# An antibody Fv against ribosomal protein bS6

The starting design was an antibody Fv modelled against small ribosomal subunit protein bS6 from Chloroflexota. Treat every structure and binding effect described here as a computed prediction, not a measurement.

Target sequence: MKNYELVFIVHPDLDENAFKDLVEKVKGWIVEAGGQVTKIDLWGKRRLAYLIRKQREGQYVLMHASMPSSACGVLERNLRFQEPVLRFLLTQQ

Starting design: VH: EVKLVESGGGLGQPGGSLRLSCATSGFTFSDYDMNWARQPPGKALEWLGFILKKSKGYTTEYSASVKGRFTISRDNSQGILYLQMNTLRAEDSATYYCAREIKSGMDYWGQGTSVTVSS VL: DVLMTQTPLSLPVSLGDQASISCRFSQSSLYNNLGLGLEWYLQKSGQSPKLLIYKASNRASGVPDRFSGSGSGTDFTLKISRVEAEDLGVYYCFQDYPAPDTFGGGTKLEIK

Here is the predicted structure of the unmutated complex.
Amino acid sequence: MKNYELVFIVHPDLDENAFKDLVEKVKGWIVEAGGQVTKIDLWGKRRLAYLIRKQREGQYVLMHASMPSSACGVLERNLRFQEPVLRFLLTQQ
Amino acid sequence: EVKLVESGGGLGQPGGSLRLSCATSGFTFSDYDMNWARQPPGKALEWLGFILKKSKGYTTEYSASVKGRFTISRDNSQGILYLQMNTLRAEDSATYYCAREIKSGMDYWGQGTSVTVSS
Amino acid sequence: DVLMTQTPLSLPVSLGDQASISCRFSQSSLYNNLGLGLEWYLQKSGQSPKLLIYKASNRASGVPDRFSGSGSGTDFTLKISRVEAEDLGVYYCFQDYPAPDTFGGGTKLEIK
């Protein structure tokens, strides 16, 4: 069990219900991998330093999680298949 | 029928300017992102830049090779895409293509217009 | 910027062969979701490029099912299950995920 920080950026036009569902889905993957989400910060829409998929801004989500290191690959793979996710970064704390 | 036709190519001088046009038809031009790319003779394709559609505020981006020298613009009323090429260099010699973009990629391309910059 | 390496530069084949073309991105933690902007194009001799694959694995309209795209992370592959004469030309990978957009260096598919 290791501590991780996940930052992911969501398409700015994703509606509020779909955004909430996506956040819960990501939490679910961490829990299914035997982890625990210890903190969620919703930073809201922020300007990107450069265009990503032609978006000038995105909705930022920060999660702190405790999970086995074996779960990282599955979590990142699942995030790669989420079309509303513009970018993510998973780092070990 | 979606159609794109580039024009305005020809011979340029180093340090000079040329303006390329891309005439479009068969679609509502203002609803689409548009791209310029080029291909030097015998070499790989190079993306040059885009101009986003009306709903995205006509945002432009450029490759590092042309940023500051080339400007992309569009006339939505006439359905024409432009590439203003300033401070021409010999390495700008290429066939220039315009392309229409949808979320699934650049689905229609013009036939290209040739630019030669003599050294 | 995202740097892409496309291999091989030249791929000699016989008609009916399977062909495999690779596109690899320089590793960057900033771009872990590149497949959503990964496209493949074919340029036949004397023609403009044509879209084959978008989002790494989706065939564009009218593209035969002998073309398939796969990959994730920074490593992507285009496969042609049975090469036909109309498949000959130069293949490019392209990314439009983070700006600025970039093409790979191209792979020439040609007869042995």
């Amino acid at each position: 069990m290791k501590n991780y920080e996940l930052v992911f950026i969501v398409h700015p036009d994703l509606d509020e219900n779909a955004f909430k569902d996506l956040v819960e889905k990501v939490k679910g993957w961490i829990v299914e991998a035997g982890g625990q989400v210890t903190k969620i910060d919703l930073w809201g829409k922020r300007r990107l330093a450069y265009l990503i998929r032609k978006q000038r801004e995105g909705q930022y989500v920060l999660m702190h999680a405790s999970m086995p290191s074996s779960a990282c690959g599955v979590l990142e793979r699942n995030l790669r298949f989420q079309e509303p996710v513009l970018r993510f970064l998973l780092t070990q704390q | 029928e979606v159609k794109l036709v580039e024009s305005g190519g020809g011979l340029g001088q180093p340090g000079g300017s040329l303006r390329l046009s891309c005439a479009t038809s068969g679609f509502t031009f203002s609803d689409y992102d548009m791209n310029w790319a080029r291909q030097p003779p015998g070499k790989a394709l190079e993306w040059l830049g885009f101009i986003l559609k009306k709903s995205k505020g006509y945002t432009t981006e450029y490759s590092a090779s042309v940023k500051g020298r080339f400007t992309i613009s569009r006339d939505n009323s006439q359905g024409i895409l432009y590439l203003q090429m300033n401070t021409l260099r010999a390495e700008d010699s290429a066939t220039y293509y315009c392309a229409r973009e949808i979320k699934s990629g650049m689905d229609y391309w013009g036939q290209g217009t040739s630019v030669t910059v003599s050294s | 910027d995202v740097l892409m390496t496309q291999t091989p530069l030249s791929l000699p084949v016989s008609l009916g062969d399977q062909a495999s073309i690779s596109c690899r991105f320089s590793q960057s933690s900033l771009y872990n979701n590149l497949g959503l902007g990964l496209e493949w194009y074919l340029q036949k001799s004397g023609q403009s490029p044509k879209l084959l694959i978008y989002k790494a694995s989706n065939r564009a309209s009218g593209v035969p099912d002998r073309f398939s795209g796969s990959g994730s992370g920074t490593d992507f592959t285009l496969k042609i299950s049975r090469v036909e004469a109309e498949d000959l030309g130069v293949y490019y990978c392209f990314q439009d995920y983070p700006a600025p957009d970039t093409f790979g260096g191209g792979t020439k598919l040609e007869i042995k």

Numbering runs sequentially along each chain, not by an antibody scheme. Antibody residues are labelled heavy or light, and all others belong to the target.

The Fv sat on the target loop running from Tyr50 to Arg56. Heavy Phe50, Leu52 and Glu101 gathered around Lys54, while light Tyr97 and Ala99 formed backbone hydrogen bonds with Arg53 and Leu51. CDR-L1 reached across to the helical Arg80 and the strand from Leu86 to Phe88. Each mutant was made from the baseline, the best design up to that point.

## Mutant 1

Aspartate was put in place of heavy Thr59, which grazed Leu51 and Arg56, and glutamate in place of light Leu36, which rested against Arg53 and Glu83. The pair was predicted to be deleterious. No reliable pose emerged, though a carboxylate near Glu83 could have been repelled.

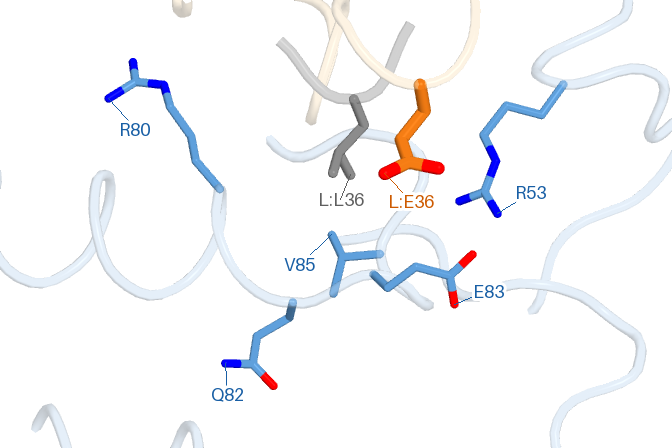
Glutamate in place of light Leu36 near Arg53 and Glu83, with the old side chain gray, the new one orange and target residues blue. Dashes in these pictures mark polar contacts in a single prediction; a bond that most other predictions lack is treated as absent in the text.

## Mutant 2

This mutant had asparagine in place of light Leu30, whose backbone hydrogen-bonded to Arg87, and valine in place of light Pro98, which lay against Tyr50. It was expected to be a stronger binder and became the baseline. Light Val98 still met Tyr50, and light Asn30 only skimmed the strand. However, light Tyr31 gained Arg87, and light Asn32 gained Val85 and a backbone bond with Leu86. CDR-L1 may have settled better, through either mutation.

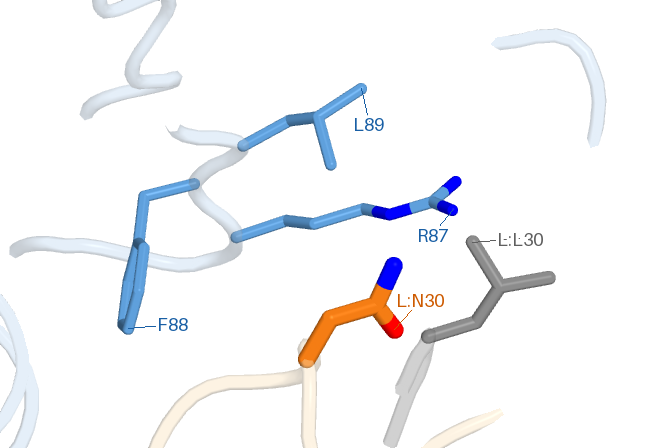
Asparagine in place of light Leu30 near Arg87, Phe88 and Leu89, with the old binder laid onto the new pose.

## Mutant 3

Tryptophan went in place of heavy Lys56, which brushed Lys54, Gln55 and Arg56, and glutamine in place of heavy Gly57, which had no lasting contact. By the model, the mutant was far less likely to bind. It could not be placed reliably, and the sparse original contacts did not explain the loss.

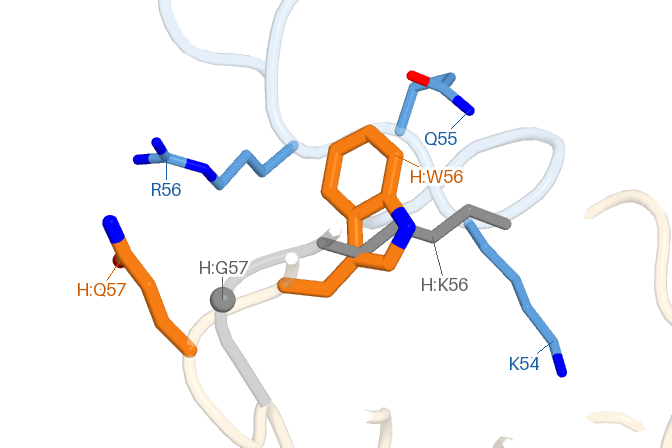
Tryptophan and glutamine in place of heavy Lys56 and Gly57, beside Lys54, Gln55 and Arg56.

## Mutant 4

Histidine in place of light Asn30, at the strand's fringe, accompanied arginine in place of light Tyr97. The tyrosine lay against Ile52 and Arg53 and hydrogen-bonded to the backbones of Arg53 and Leu86. The combination was predicted to be strongly deleterious, with no dependable pose. A positive charge beside Arg53 was plausibly a poor substitute for the ring.

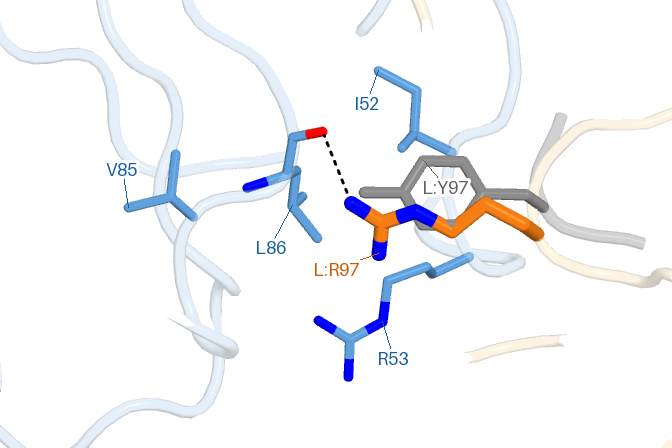
Arginine in place of light Tyr97, among Ile52, Arg53, Val85 and Leu86.

## Mutant 5

Isoleucine was introduced in place of heavy Phe50, which contacted Leu51 and Lys54. Arginine went in place of light Asn32, which touched Arg80 and hydrogen-bonded to the backbones of Gln82, Val85 and Leu86. A weaker binder was expected. Heavy Ile50 kept only Lys54, light Arg32 kept only Arg80, and heavy Asp33 lost a salt bridge to Lys54. Despite gains elsewhere, a long cation may have fitted poorly beside Arg80.

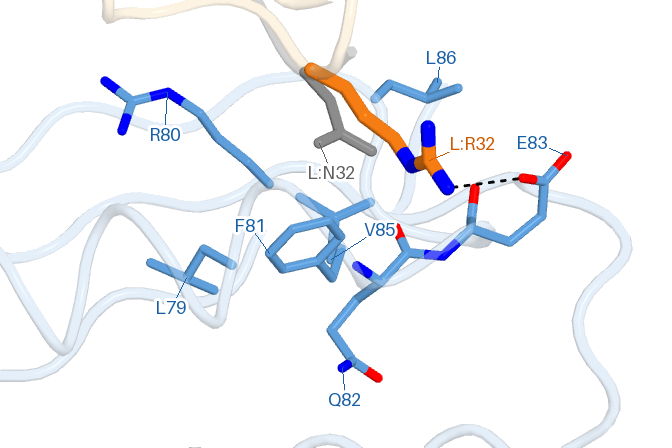
Arginine in place of light Asn32, beside the stretch from Leu79 to Leu86.

## Mutant 6

Leucine returned in place of light Asn30, which skimmed the strand, with glutamate in place of light Gly35, which lacked a stable contact. The model rated this mutant less likely to bind. Light Leu30 regained its backbone bond to Arg87, and light Glu35 formed a salt bridge with Arg80. Yet light Tyr31 lost Arg87 and a hydrogen bond to Tyr50, suggesting that the loop had shifted unfavorably.

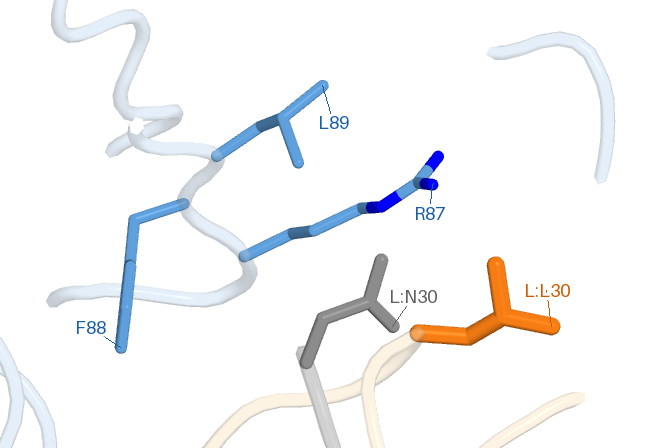
Leucine in place of light Asn30, near Arg87, Phe88 and Leu89.

## Mutant 7

This mutant carried lysine in place of heavy Leu52, which leaned on Lys54, and asparagine in place of light Asp96, which grazed Arg53 and Lys54. It was expected to be a much weaker binder. The model found no convincing pose. Both mutations made the Fv more positive beside a basic loop, a likely source of repulsion.

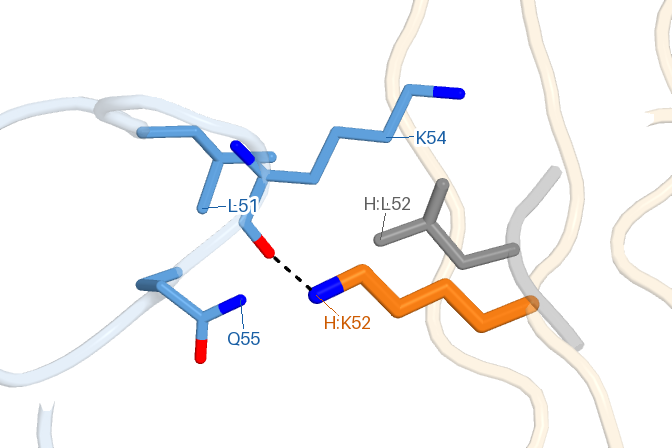
Lysine in place of heavy Leu52, near Leu51, Lys54 and Gln55.

## Mutant 8

Methionine stood in place of heavy Phe50, the neighbor of Leu51 and Lys54, and tryptophan in place of light Tyr97, which spanned Ile52, Arg53 and Leu86. The predicted effect was strongly deleterious, and the pose was left uncertain. Tryptophan is aromatic but bulkier and lacks the hydroxyl, so it may not have reproduced tyrosine's fit.

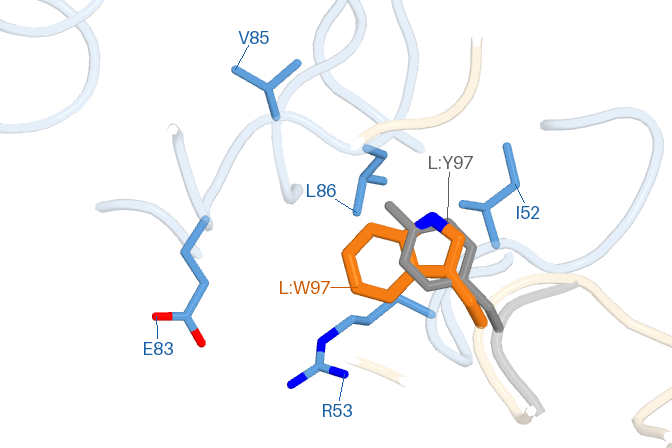
Tryptophan in place of light Tyr97, near Ile52, Arg53 and Leu86.

## Mutant 9

Alanine was put in place of heavy Leu52, against Lys54, and serine in place of light Tyr31, which hydrogen-bonded to Tyr50 and touched Ile52 and Arg87. Binding was less likely, by the model. No trustworthy pose resulted. Shortening both side chains probably removed contact surface, but their separate costs were unknown.

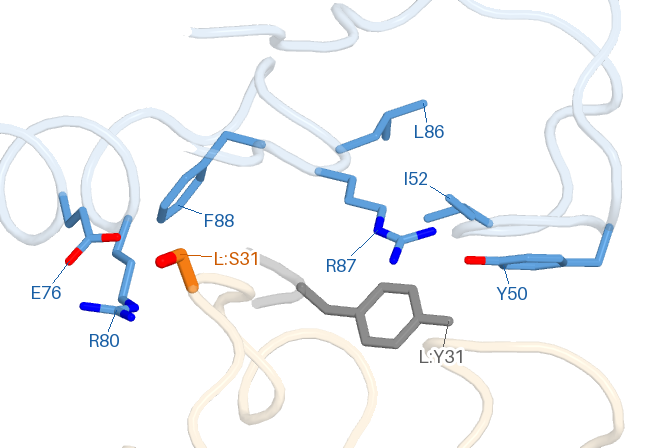
Serine in place of light Tyr31 near Tyr50, Ile52 and Arg87, with the mutant laid onto the earlier design's pose.

## Mutant 10

Leucine went in place of both heavy Phe50, which contacted Leu51 and Lys54, and heavy Thr59, which brushed Leu51 and Arg56. The pair was predicted to be neutral, and the baseline stood. Heavy Leu50 kept only Lys54, while heavy Leu59 lay along Arg56. Heavy Lys56 gained a hydrogen bond to Gln55 and light Asp96 a salt bridge to Lys54, so gains and losses may have balanced.

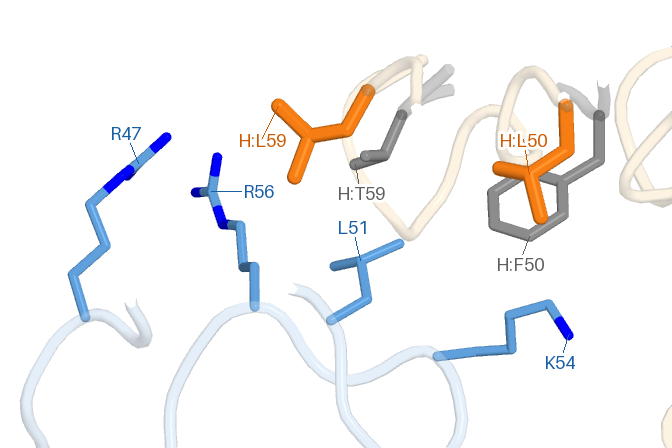
Leucines in place of heavy Phe50 and Thr59, near Leu51, Lys54 and Arg56.

## Mutant 11

Leucine in place of heavy Phe50, beside Leu51 and Lys54, was now paired with glycine in place of heavy Asp33, a salt-bridge partner of Lys54. The combination was predicted to be beneficial and was carried forward. Heavy Gly33 made no lasting contact, and heavy Leu50 retained Lys54. Heavy Glu101 pressed against Lys54, while heavy Lys56 bonded to Asp13 and Gln55. Extra room around Lys54 may have outweighed the lost bridge.

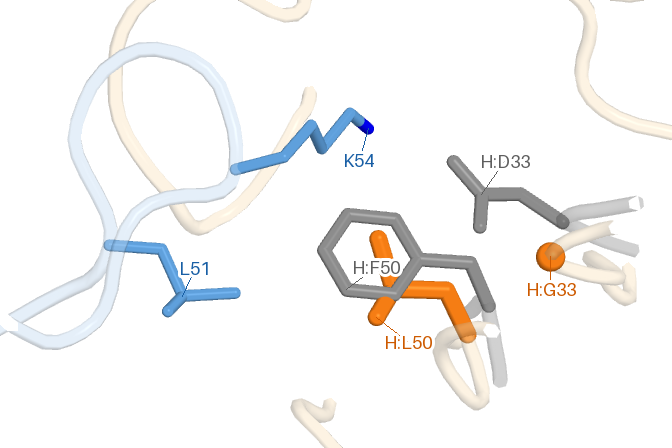
Leucine in place of heavy Phe50 and glycine in place of heavy Asp33, near Leu51 and Lys54.

## Mutant 12

Threonine was placed instead of light Asn32, which hydrogen-bonded to the backbone at Arg80, Gln82, Val85 and Leu86. Valine went in place of light Leu36, against Arg53 and Glu83. The mutant was expected to be a far weaker binder. Light Thr32 reached Phe88 and still touched Arg80, but hydrogen-bonded only to Val85, and light Val36 lost Glu83. These beta-branched residues may have constrained the loop awkwardly.

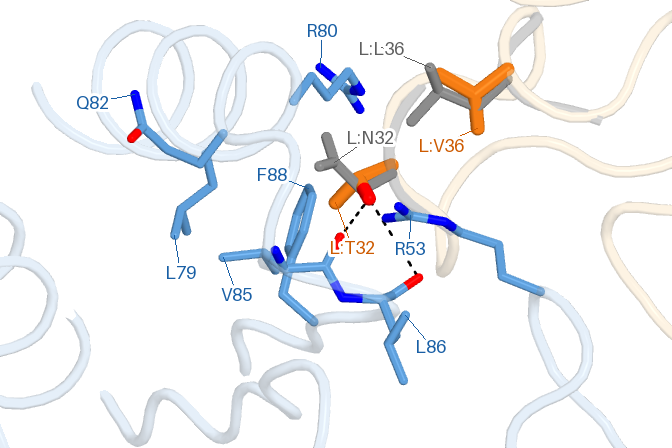
Threonine and valine in place of light Asn32 and Leu36, near Arg53, Arg80, Val85 and Phe88.

## Mutant 13

Glycine went in place of both light Tyr31, which contacted Tyr50, Ile52 and Arg87, and light Asn32, with its bonds to the target backbone. By the model, this mutant was more likely to bind, and it became the baseline. Both glycines merely grazed the area around Arg80 and Phe88, so contacts did not explain the gain. Glycine's flexibility, which serine, threonine and arginine lack, may have eased the loop's fit.

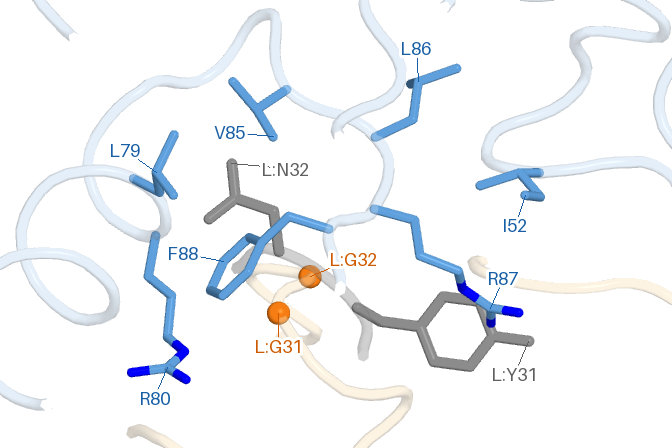
Glycines in place of light Tyr31 and Asn32, near Arg80, Leu86, Arg87 and Phe88.

## Mutant 14

Tyrosine was introduced in place of heavy Leu52, now touching Leu51 and Lys54, and in place of light Ser29, which had no persistent contact. The mutations were predicted to be strongly deleterious. Light Tyr29 reached Tyr50 and CDR-L1 gained hydrogen bonds, but heavy Tyr52 lost Leu51, and light Ala99 lost its backbone bond to that residue. Added bulk may have displaced the central loop.

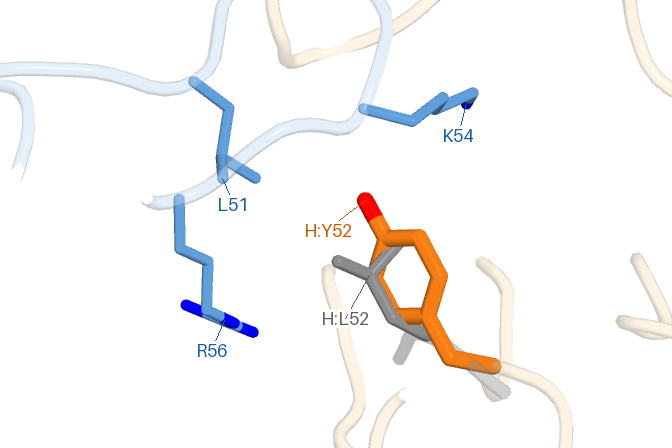
Tyrosine in place of heavy Leu52, near Leu51, Lys54 and Arg56.

## Mutant 15

This mutant had tyrosine in place of heavy Leu50, against Lys54, and serine in place of light Tyr97, which linked Ile52, Arg53 and Leu86. The model judged it much less likely to bind. Heavy Tyr50 retained Lys54, but light Ser97 only brushed Arg53. Light Val98 lost Tyr50, and light Ala99 lost its backbone bond to Leu51. The missing ring had probably helped seat CDR-L3.

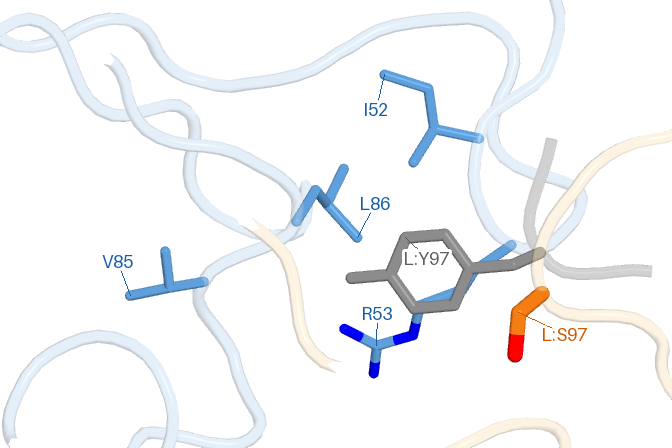
Serine in place of light Tyr97, among Ile52, Arg53, Val85 and Leu86.

## Mutant 16

Arginine went in place of heavy Leu52, beside Leu51 and Lys54, and lysine in place of light Ser29, which made no regular contact. A much weaker binder was expected. Heavy Arg52 hydrogen-bonded to the Lys54 backbone but lay close to Arg56, and light Lys29 grazed Arg87. Contacts of heavy Lys56 with Gln55 and light Leu36 with Arg53 disappeared. Like-charge repulsion probably contributed.

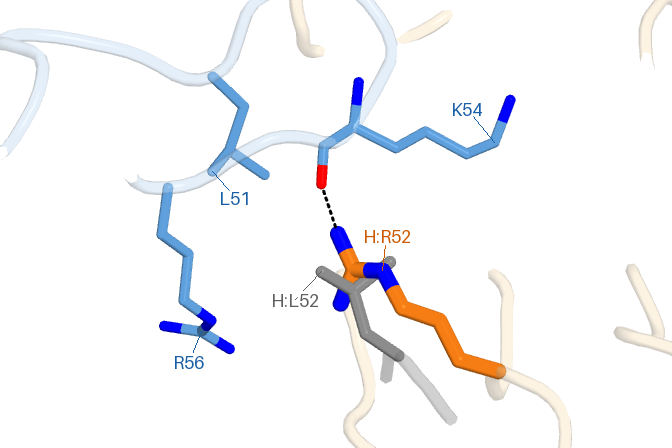
Arginine in place of heavy Leu52, near Leu51, Lys54 and Arg56.

## Mutant 17

Alanine in place of heavy Leu50, against Lys54, came with leucine in place of heavy Thr59, which skimmed Leu51 and Arg56. The prediction was deleterious. Heavy Leu59 again lay along Arg56, but heavy Ala50 no longer held the target. Since heavy Leu59 had appeared in a neutral mutant, alanine's short reach was the likelier cause.

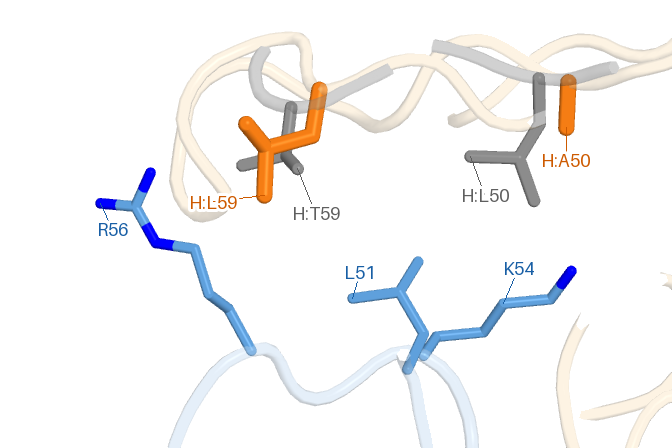
Alanine and leucine in place of heavy Leu50 and Thr59, near Leu51, Lys54 and Arg56.

## Mutant 18

Lysine was put in place of light Leu36, against Arg53 and Glu83, and leucine in place of light Tyr97, which contacted Ile52, Arg53 and Leu86. The mutant was far less likely to bind, by the model, and had no reliable pose. Lysine may have repelled Arg53, while leucine offered neither a ring nor a hydroxyl.

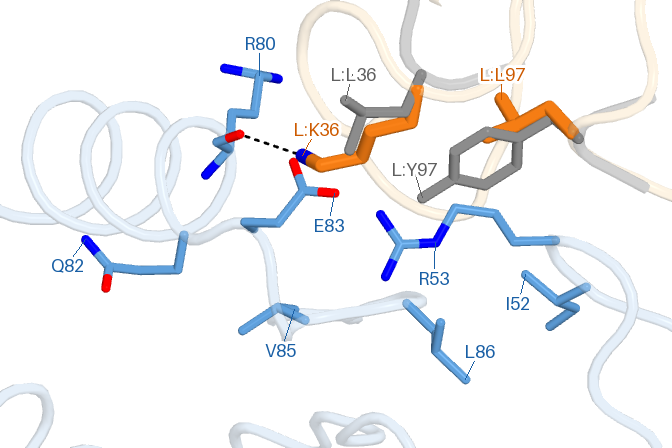
Lysine and leucine in place of light Leu36 and Tyr97, near Ile52, Arg53, Glu83 and Leu86.

## The final design and what bS6 favors

Mutant 13 was the best overall and was expected to be a much stronger binder than the start, with a moderately confident modelled interface. It had acquired heavy Gly33 and Leu50 and light Asn30, Gly31, Gly32 and Val98.

Final design: VH: EVKLVESGGGLGQPGGSLRLSCATSGFTFSDYGMNWARQPPGKALEWLGLILKKSKGYTTEYSASVKGRFTISRDNSQGILYLQMNTLRAEDSATYYCAREIKSGMDYWGQGTSVTVSS VL: DVLMTQTPLSLPVSLGDQASISCRFSQSSNGGNLGLGLEWYLQKSGQSPKLLIYKASNRASGVPDRFSGSGSGTDFTLKISRVEAEDLGVYYCFQDYVAPDTFGGGTKLEIK

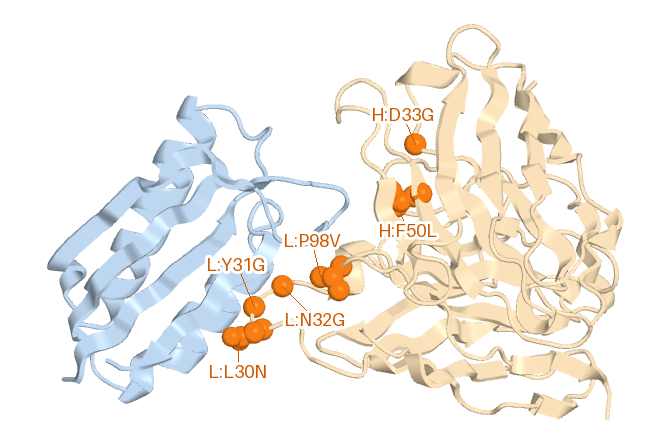
The final complex, with the target pale blue, the binder pale orange and side chains that differ from the start as orange spheres.

The predictions favored a grip centered on Tyr50 through Lys54, although paired mutations left individual effects uncertain. Lys54 suited medium-sized hydrophobic neighbors, heavy Leu50 and Leu52, along its aliphatic stem, with heavy Glu101 and light Asp101 meeting its charge. Light Tyr97 joined Ile52 and Arg53 to Leu86, supported by light Val98 against Tyr50 and the light Ala99 backbone bond to Leu51. Light Leu36 covered Arg53 and Glu83, while heavy Lys56 and light Lys55 formed salt bridges with Asp13 and Glu83.

The predictions disfavored mutants that replaced light Tyr97, light Leu36 or heavy Leu52, or brought new positive charge near the basic residues. They favored glycine at heavy 33, alongside heavy Leu50, and paired glycines at light 31 and 32, even at the cost of existing contacts. Extra peripheral contacts were no advantage when the hold on the central loop loosened.